A proline in a surface loop of our target lies at the heart of today's site, with the binder's side chains gathered around its ring. The target is a DUF4326 domain-containing protein from Gammaproteobacteria, and the binder is a nanobody. Nothing here has been tested at the bench: the structures, and every change in binding, are a model's predictions.

Here is the target, which may be one domain of a larger protein: MIRVGRIGEPGAVNIARPSYLGNPFIIGVHGGRDSVCDQYEQWFEDQLRAGDVLLLGTLKRLLLLSQKQDLVLGCYCAPRRCHGETIKRFLEDPRRHACCVTAW

And here is the starting nanobody: QVQLQESGGGLVQPGGSLRLSCAASGSPITLYAMGWYRQDPGKGRELVALIAWHDVTTYAGSVKGRFTISRDNAKNTVYLEMSSLKPEDTAVYYCNALKLLGDDRREDFWGQGTQVTVSS

Predicted starting complex, target first:
């Protein structure tokens, strides 16, 4: 099971800034909460299409971890909407993982 | 805490160019969203340009296409390349480092400011 939760939860993987998966779009600068999360989703998809090695490697490590245990994606925002939902949706959809097979 | 020192301001003719530098010390700039703000007398500070994580950049509409923000992490320095300068660009320019401290908490660190004057 994969879920978005708080950074301080046991076993949570930190997805907040400045970690690599952190949302670079800032509330108040790039819009409100929904807007910055939408921009993150587009950024995430753009990086996947570009074949960004660091992103793919990070996602592979998370996927492997989720196969061993329940995975908590830790952010500061939960339970409010955050960029962690974009990461969760990718990890939960096996159809999305084919692009990463050789990088893993 | 991060300390910021701006340089590169001065007097320039309309259409001219300047390069502002912001040297950071005490902390790596990679931990912050870095930005340039400007302030006219009697007004609040306005965002001019921002460079955030993954080099995501944002510009005020009034400067887009004329100004470029960049950073050099090895030198711990942020730059603002200004071209096609107009009299309305006259202001004190401030470097800012923005630290996000959880969900709603933010901490801003500011330099002392550098004057840019565009006049014939």
């Amino acid at each position: 099971m994969i879920r978005v939760g708080r950074i301080g939860e046991p076993g949570a993987v930190n997805i907040a800034r400045p970690s690599y998966l952190g949302n670079p779009f800032i509330i108040g600068v790039h819009g409100g909460r929904d807007s910055v999360c939408d921009q993150y989703e587009q950024w995430f998809e753009d990086q996947l299409r570009a074949g960004d090695v660091l992103l793919l490697g990070t996602l592979k490590r998370l996927l492997l971890l989720s196969q061993k245990q329940d995975l908590v994606l830790g952010c500061y925002c939960a339970p409010r909407r955050c960029h962690g939902e974009t990461i969760k949706r990718f990890l939960e959809d096996p159809r999305r993982h084919a692009c990463c097979v050789t990088a893993w | 805490q991060v300390q910021l020192q701006e340089s590169g301001g001065g007097l320039v003719q309309p259409g001219g160019s300047l390069r502002l530098s912001c040297a950071a010390s005490g902390s790596p700039i990679t931990l912050y969203a870095m930005g340039w703000y400007r302030q006219d007398p009697g007004k609040g500070r306005e965002l001019v340009a921002l460079i955030a994580w993954h080099d995501v950049t944002t510009y005020a509409g009034s400067v887009k296409g004329r100004f470029t923000i960049s950073r050099d992490n090895a030198k711990n320095t942020v730059y603002l390349e200004m071209s096609s300068l107009k009299p309305e660009d006259t202001a004190v320019y401030y470097c800012n480092a923005l630290k996000l401290l959880g969900d709603d908490r933010r901490e801003d660190f500011w330099g002392q400011g550098t004057q840019v004057t565009v006049s014939s």

We number each chain sequentially, without an antibody numbering scheme. That proline is the target's Pro24, and the site around it is mostly loops, with Arg33 and Trp43 contributed by helices. The nanobody's CDR2 loop covers Pro24 and its neighbors, while CDR3 reaches the target's Arg17, Arg33, Tyr76 and Arg80. At each step we mutate the nanobody and compare it with the baseline, the best design so far.

We begin in CDR2 with Trp53Tyr, which is predicted to weaken binding. The tryptophan lies against the target's Arg17, Pro18, Pro24 and Ile26. Tyrosine keeps the arginine and the prolines but loses Ile26, which suggests that its smaller ring cannot span the whole patch. We keep the tryptophan.

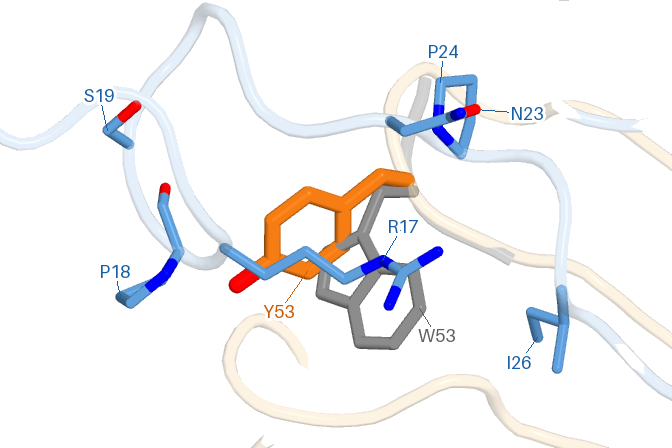
Trp53Tyr beside the target's Arg17, Pro18, Pro24 and Ile26, with the old side chain in gray, the new one in orange and target residues in blue. These views use one predicted model apiece and draw its polar contacts as dashes; the text follows the consensus of the predictions, so the two can differ.

Leu50Val, also in CDR2, is predicted to be harmful. Leucine only brushes the target's Ile26, Val29 and His30, and the shorter valine retains just a light touch on Val29. Even this loose contact may be filling useful space, so leucine stays.

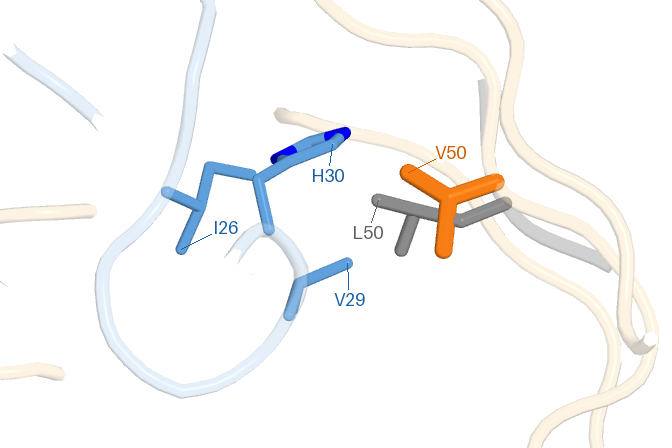
Leu50Val with the target's Ile26, Val29 and His30.

Next comes Trp53Asp/His54Phe, and the pair is predicted to destabilize the complex severely. In the baseline, His54 hydrogen-bonds to the backbone of the target's Tyr20 and rests against Tyr20, Pro24 and Trp43. Phenylalanine cannot make that bond, and aspartate puts a small charged group where a broad ring lay. The variant has no reliable placement on the target, and we cannot divide the blame.

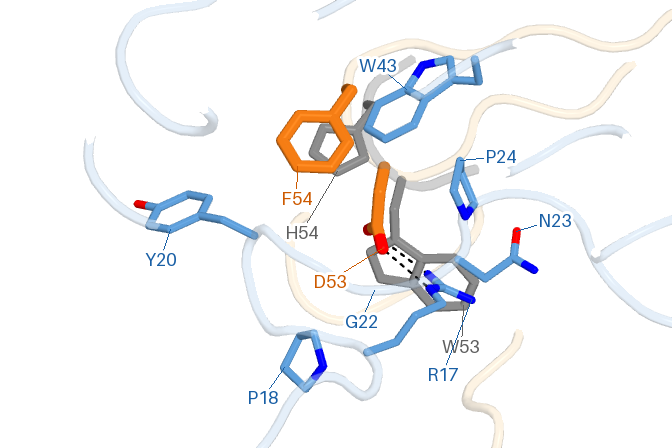
Trp53Asp/His54Phe near the target's Arg17, Pro18, Tyr20, Pro24 and Trp43.

In CDR3, Asp103Ile is predicted to diminish binding sharply. The aspartate forms salt bridges with the target's Arg33 and Arg80 and sits against Tyr76 and Cys77. With isoleucine, the model no longer settles on a bound arrangement. The likely reason is that a hydrocarbon side chain offers nothing to those positive charges.

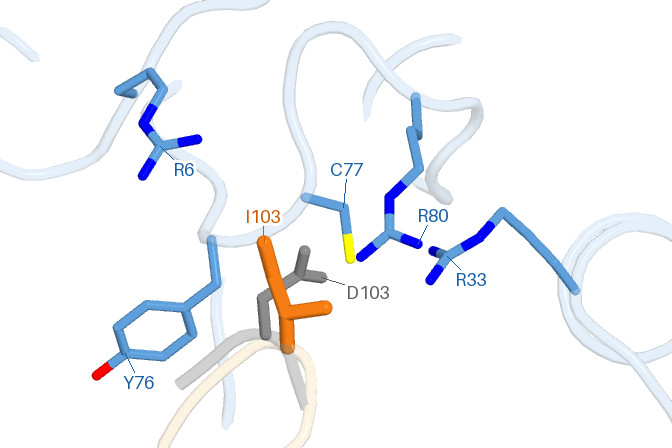
Asp103Ile among the target's Arg33, Tyr76, Cys77 and Arg80.

Leu31His/Asp108Gln is predicted to be harmless, though it brings no gain. Leu31, in CDR1, grazes the target's Pro18, and the histidine makes no lasting contact. Position 108, in CDR3, has no stable partner on the target with either side chain. The baseline is still our starting design.

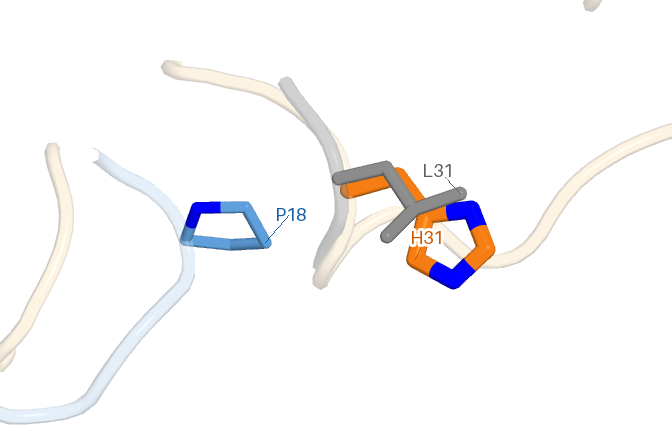
Leu31His next to the target's Pro18.

With Trp53Phe/Asp103Thr, the nanobody is predicted to bind far more weakly, and its position on the target becomes uncertain. Phenylalanine offers less surface to the target's proline patch, while threonine has no charge for Arg33 and Arg80. Each position has already proved sensitive alone, so either mutation could be responsible, or both.

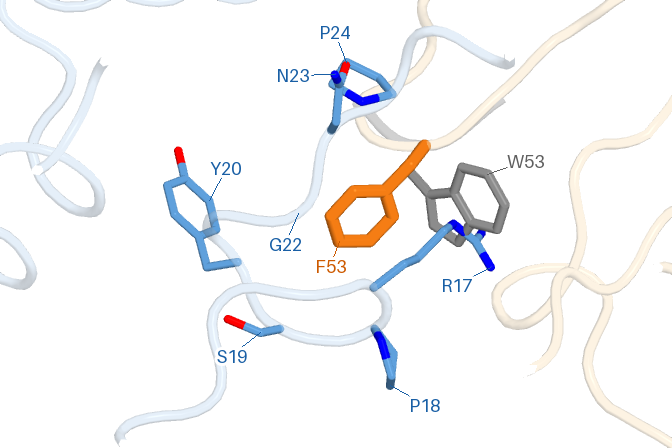
Trp53Phe with the target's Arg17, Pro18 and Pro24.

Trp53Gln/Gly102Val is predicted to weaken binding. Glutamine hydrogen-bonds to the backbone of the target's Pro18 and Ser19 and still meets Pro18 and Pro24, but it gives up Arg17 and Ile26. In CDR3, valine presses on the target's Tyr76, which glycine hardly reached. Elsewhere, the nanobody's Arg106 loses its hydrogen bond to the backbone of the target's Ile27. The new contacts apparently fail to repay the losses, and we adopt neither mutation.

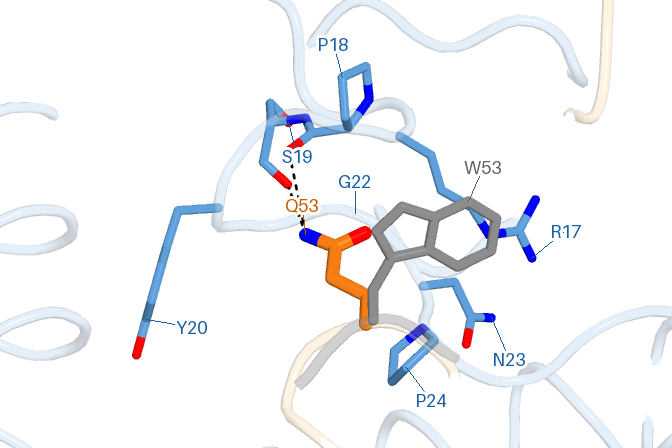
Trp53Gln beside the target's Arg17, Pro18, Ser19 and Pro24.

Leu100Phe, in CDR3, is predicted to leave binding about the same. Leucine leans on the target's Arg17, and phenylalanine keeps that contact while adding Ile26. But the nanobody's Trp53 now loses Ile26, so the contact seems merely to have changed hands. We stay with leucine.

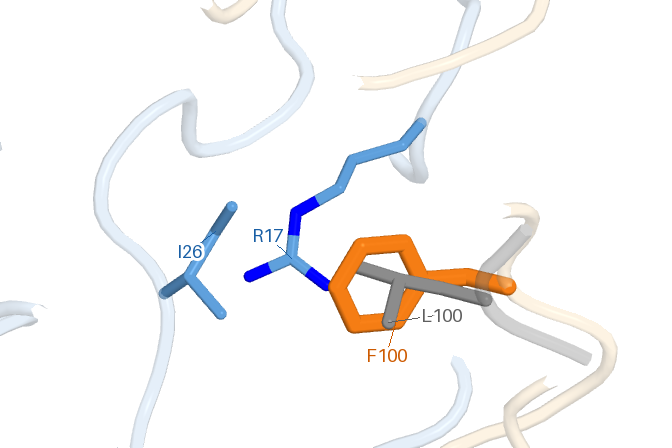
Leu100Phe with the target's Arg17 and Ile26.

Asp103Val is predicted to be harmful. Valine keeps contact with the target's Tyr76, but the salt bridges to Arg33 and Arg80 are gone, as is the contact with Cys77. This supports the idea that the pocket needs a negative charge. The contacts do not tell us why valine costs less than isoleucine did.

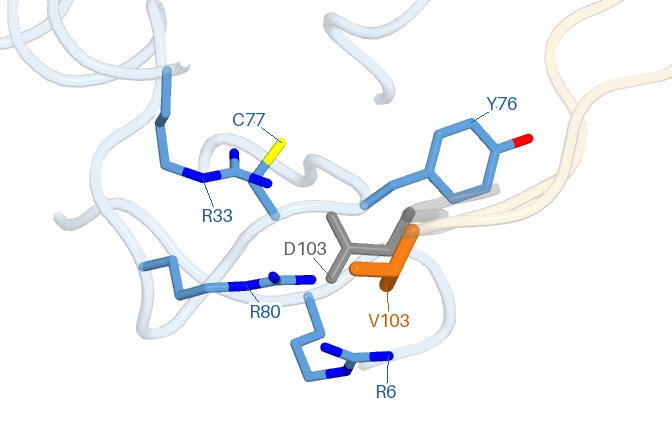
Asp103Val among the target's Arg33, Tyr76, Cys77 and Arg80.

Leu100Thr is predicted to strengthen binding. Where leucine simply rested on the target's Arg17, threonine makes a hydrogen bond to it, and the nanobody's Asp103 picks up a contact with the target's Ile27. Arginine is rich in hydrogen-bond donors, so a small polar partner plausibly suits it better than either leucine or phenylalanine. Thr100 joins the baseline.

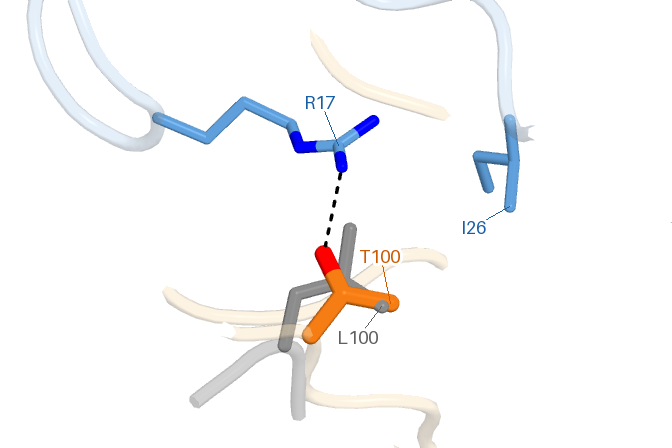
Leu100Thr with the target's Arg17 and Ile26.

On that baseline, Leu50Asn/Arg106Lys is predicted to destabilize the complex. Asparagine sits against the target's Val29 but no longer brushes Ile26 or His30. Lysine preserves the arginine's hydrogen bond to the backbone of the target's Ile27, while the nanobody's Trp53 slips off the target's Pro18. The earlier valine result makes position 50 a suspect, but this step cannot separate the two mutations, and both are dropped.

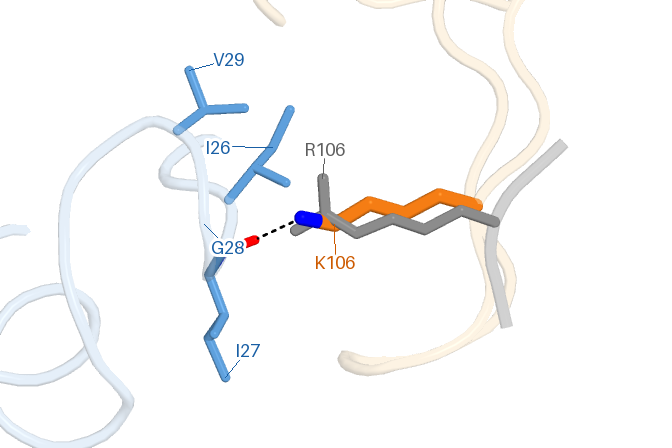
Arg106Lys near the target's Ile26, Ile27, Gly28 and Val29.

Gly102Ile/Asp104Asn is predicted to be very harmful, leaving no dependable model of the complex. In the baseline, Gly102 lies lightly against the target's Arg17, Tyr76 and Cys77, and Asp104 forms a salt bridge with the target's Arg80. Isoleucine adds bulk, and asparagine removes the charge. Either could upset this stretch of CDR3.

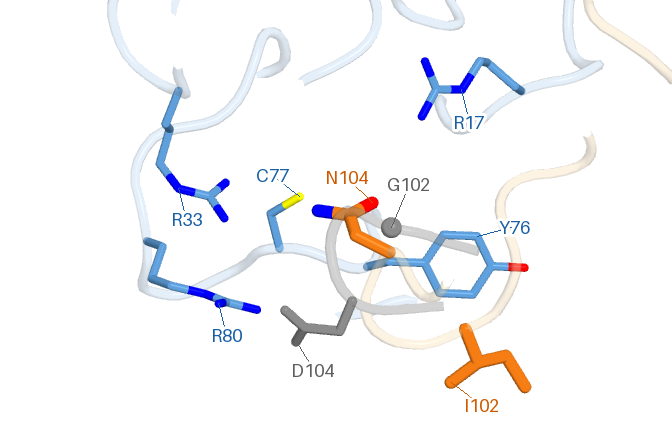
Gly102Ile/Asp104Asn, laid onto the earlier design's pose, near the target's Arg17, Arg33, Tyr76, Cys77 and Arg80.

Back in CDR2, Val56Asp is predicted to weaken binding drastically. Valine nestles against the target's Pro24 and Phe25, and with aspartate the model cannot place the nanobody with any confidence. Burying a carboxylate against these nonpolar residues would strip away its water and offer no countercharge, which probably explains the loss.

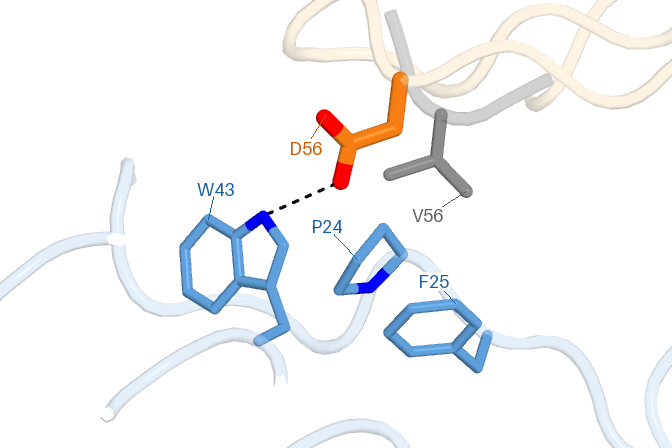
Val56Asp facing the target's Pro24, Phe25 and Trp43.

Gly102Phe is predicted to diminish binding. The ring settles on the target's Tyr76, but glycine's light contacts with Arg17 and Cys77 disappear. Every variant with a larger residue here has fared worse, and this one has no second mutation to share the blame. The loop may need glycine's small size or its backbone freedom, so we keep it.

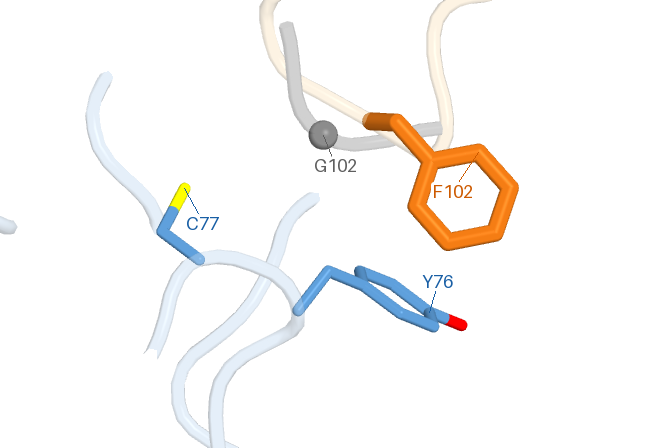
Gly102Phe beside the target's Tyr76 and Cys77.

The Thr30Arg/Trp53Lys variant is predicted to bind much more weakly, with no trustworthy bound arrangement. Thr30, in CDR1, only skims the target's Pro18, whereas Trp53 covers the patch from Arg17 to Ile26. The mutations remove that ring and add positive charge near the target's Arg17. Losing the tryptophan is the likelier cause, given the earlier steps, though the new arginine may contribute.

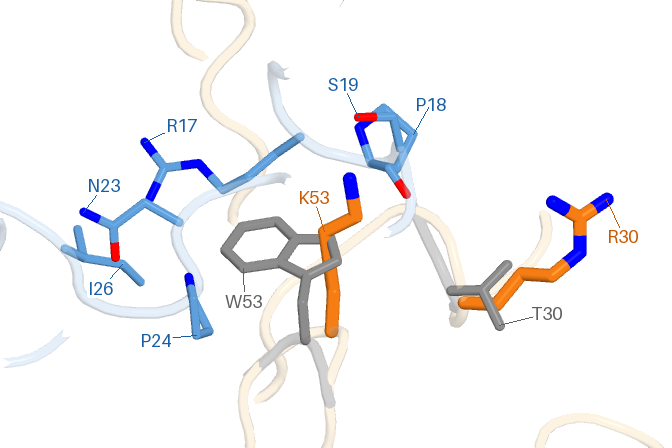
Thr30Arg/Trp53Lys, laid onto the earlier design's pose, with the target's Arg17, Pro18, Pro24 and Ile26.

Lys99Trp, in CDR3, is predicted to boost binding. Neither the lysine nor the tryptophan holds a lasting contact with the target, so the contacts do not explain this result. An effect on the loop's shape is possible, but that is a guess. We carry Trp99 forward alongside Thr100.

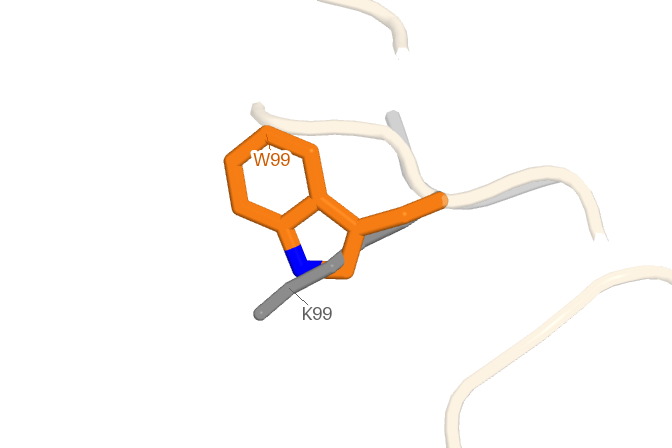
Lys99Trp, with no target residue close enough to be drawn.

Leu31Val is predicted to be neutral. The leucine's faint contact with the target's Pro18 vanishes at no apparent cost, much as it did with histidine. This edge of CDR1 seems to contribute little, and the baseline stands.

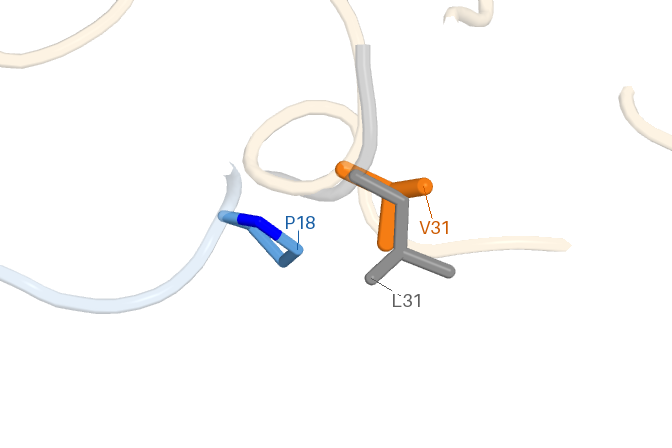
Leu31Val next to the target's Pro18.

With Val56Ile/Leu101Pro, the nanobody is predicted to bind more tightly. Isoleucine meets the target's Pro24 and Phe25 as valine did, and proline takes over leucine's place on the target's Tyr76. A backbone hydrogen bond to the target's Arg17 also shifts from the nanobody's Gly102 to its Thr100. Isoleucine may fill the nonpolar patch better, and proline may stiffen CDR3 in a useful shape, but neither is tested alone. Both enter the baseline.

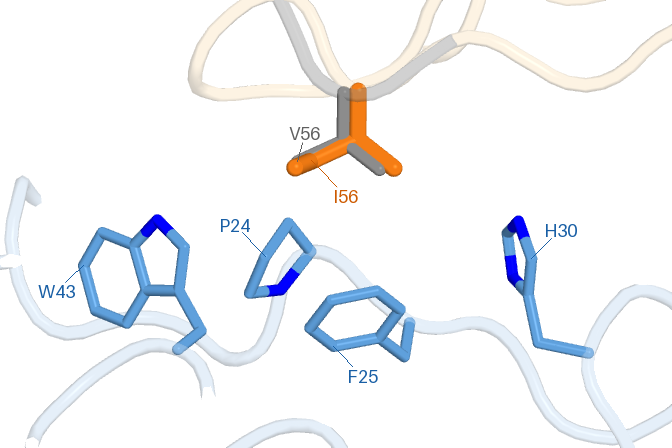
Val56Ile with the target's Pro24, Phe25, His30 and Trp43.

Thr30Ser/Leu31His is predicted to make little difference to binding. Both CDR1 positions just graze the target's Pro18, before and after, which fits a place at the rim of the interface. We leave the baseline as it is.

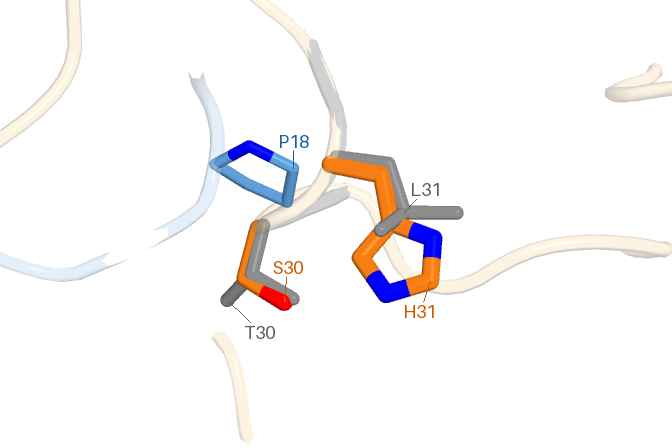
Thr30Ser/Leu31His beside the target's Pro18.

So our best design carries Val56Ile/Lys99Trp/Leu100Thr/Leu101Pro. It is predicted to bind far more tightly than the starting nanobody, and its interface is modelled with confidence.

Here is its sequence: QVQLQESGGGLVQPGGSLRLSCAASGSPITLYAMGWYRQDPGKGRELVALIAWHDITTYAGSVKGRFTISRDNAKNTVYLEMSSLKPEDTAVYYCNALWTPGDDRREDFWGQGTQVTVSS

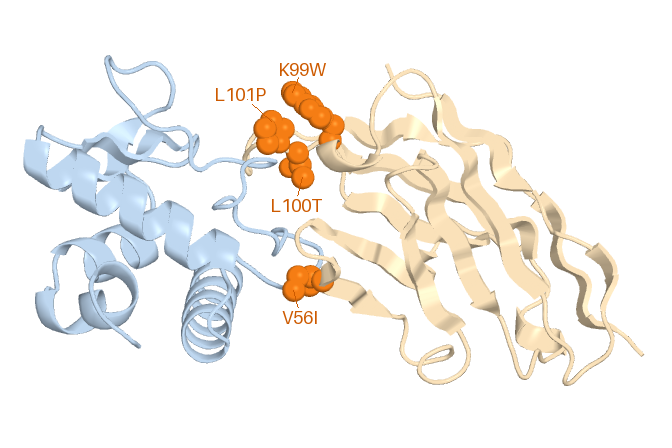
The whole final complex, with the target in pale blue, the nanobody in pale orange and the side chains that differ from the start as orange spheres.

What, then, does this target want from a binder? In CDR2, the predictions favor broad, largely nonpolar coverage around the target's Pro24. That means tryptophan at position 53, spanning the target's Arg17, Pro18, Pro24 and Ile26, a branched hydrophobic residue at 56 against its Pro24 and Phe25, and leucine at 50. The nanobody's His54 and Thr58 add hydrogen bonds to the target's Tyr20 backbone and His30, although neither is tested alone.

In CDR3, the predictions favor polar and acidic partners for the target's arginines. In the best design, Thr100 hydrogen-bonds to Arg17, Asp103 pairs with Arg33 and Asp104 pairs with Arg80. The nanobody's Leu98 and Pro101 lie on the target's Ile26 and Tyr76. Glycine is preferred at 102, and so is tryptophan at 99, for reasons the contacts do not reveal.

CDR1 positions 30 and 31 appear to tolerate modest changes while offering little. What the predictions warn against is shrinking the ring at 53, shortening the leucine at 50, putting an acid at 56, adding bulk at 102, or taking the negative charge away from 103.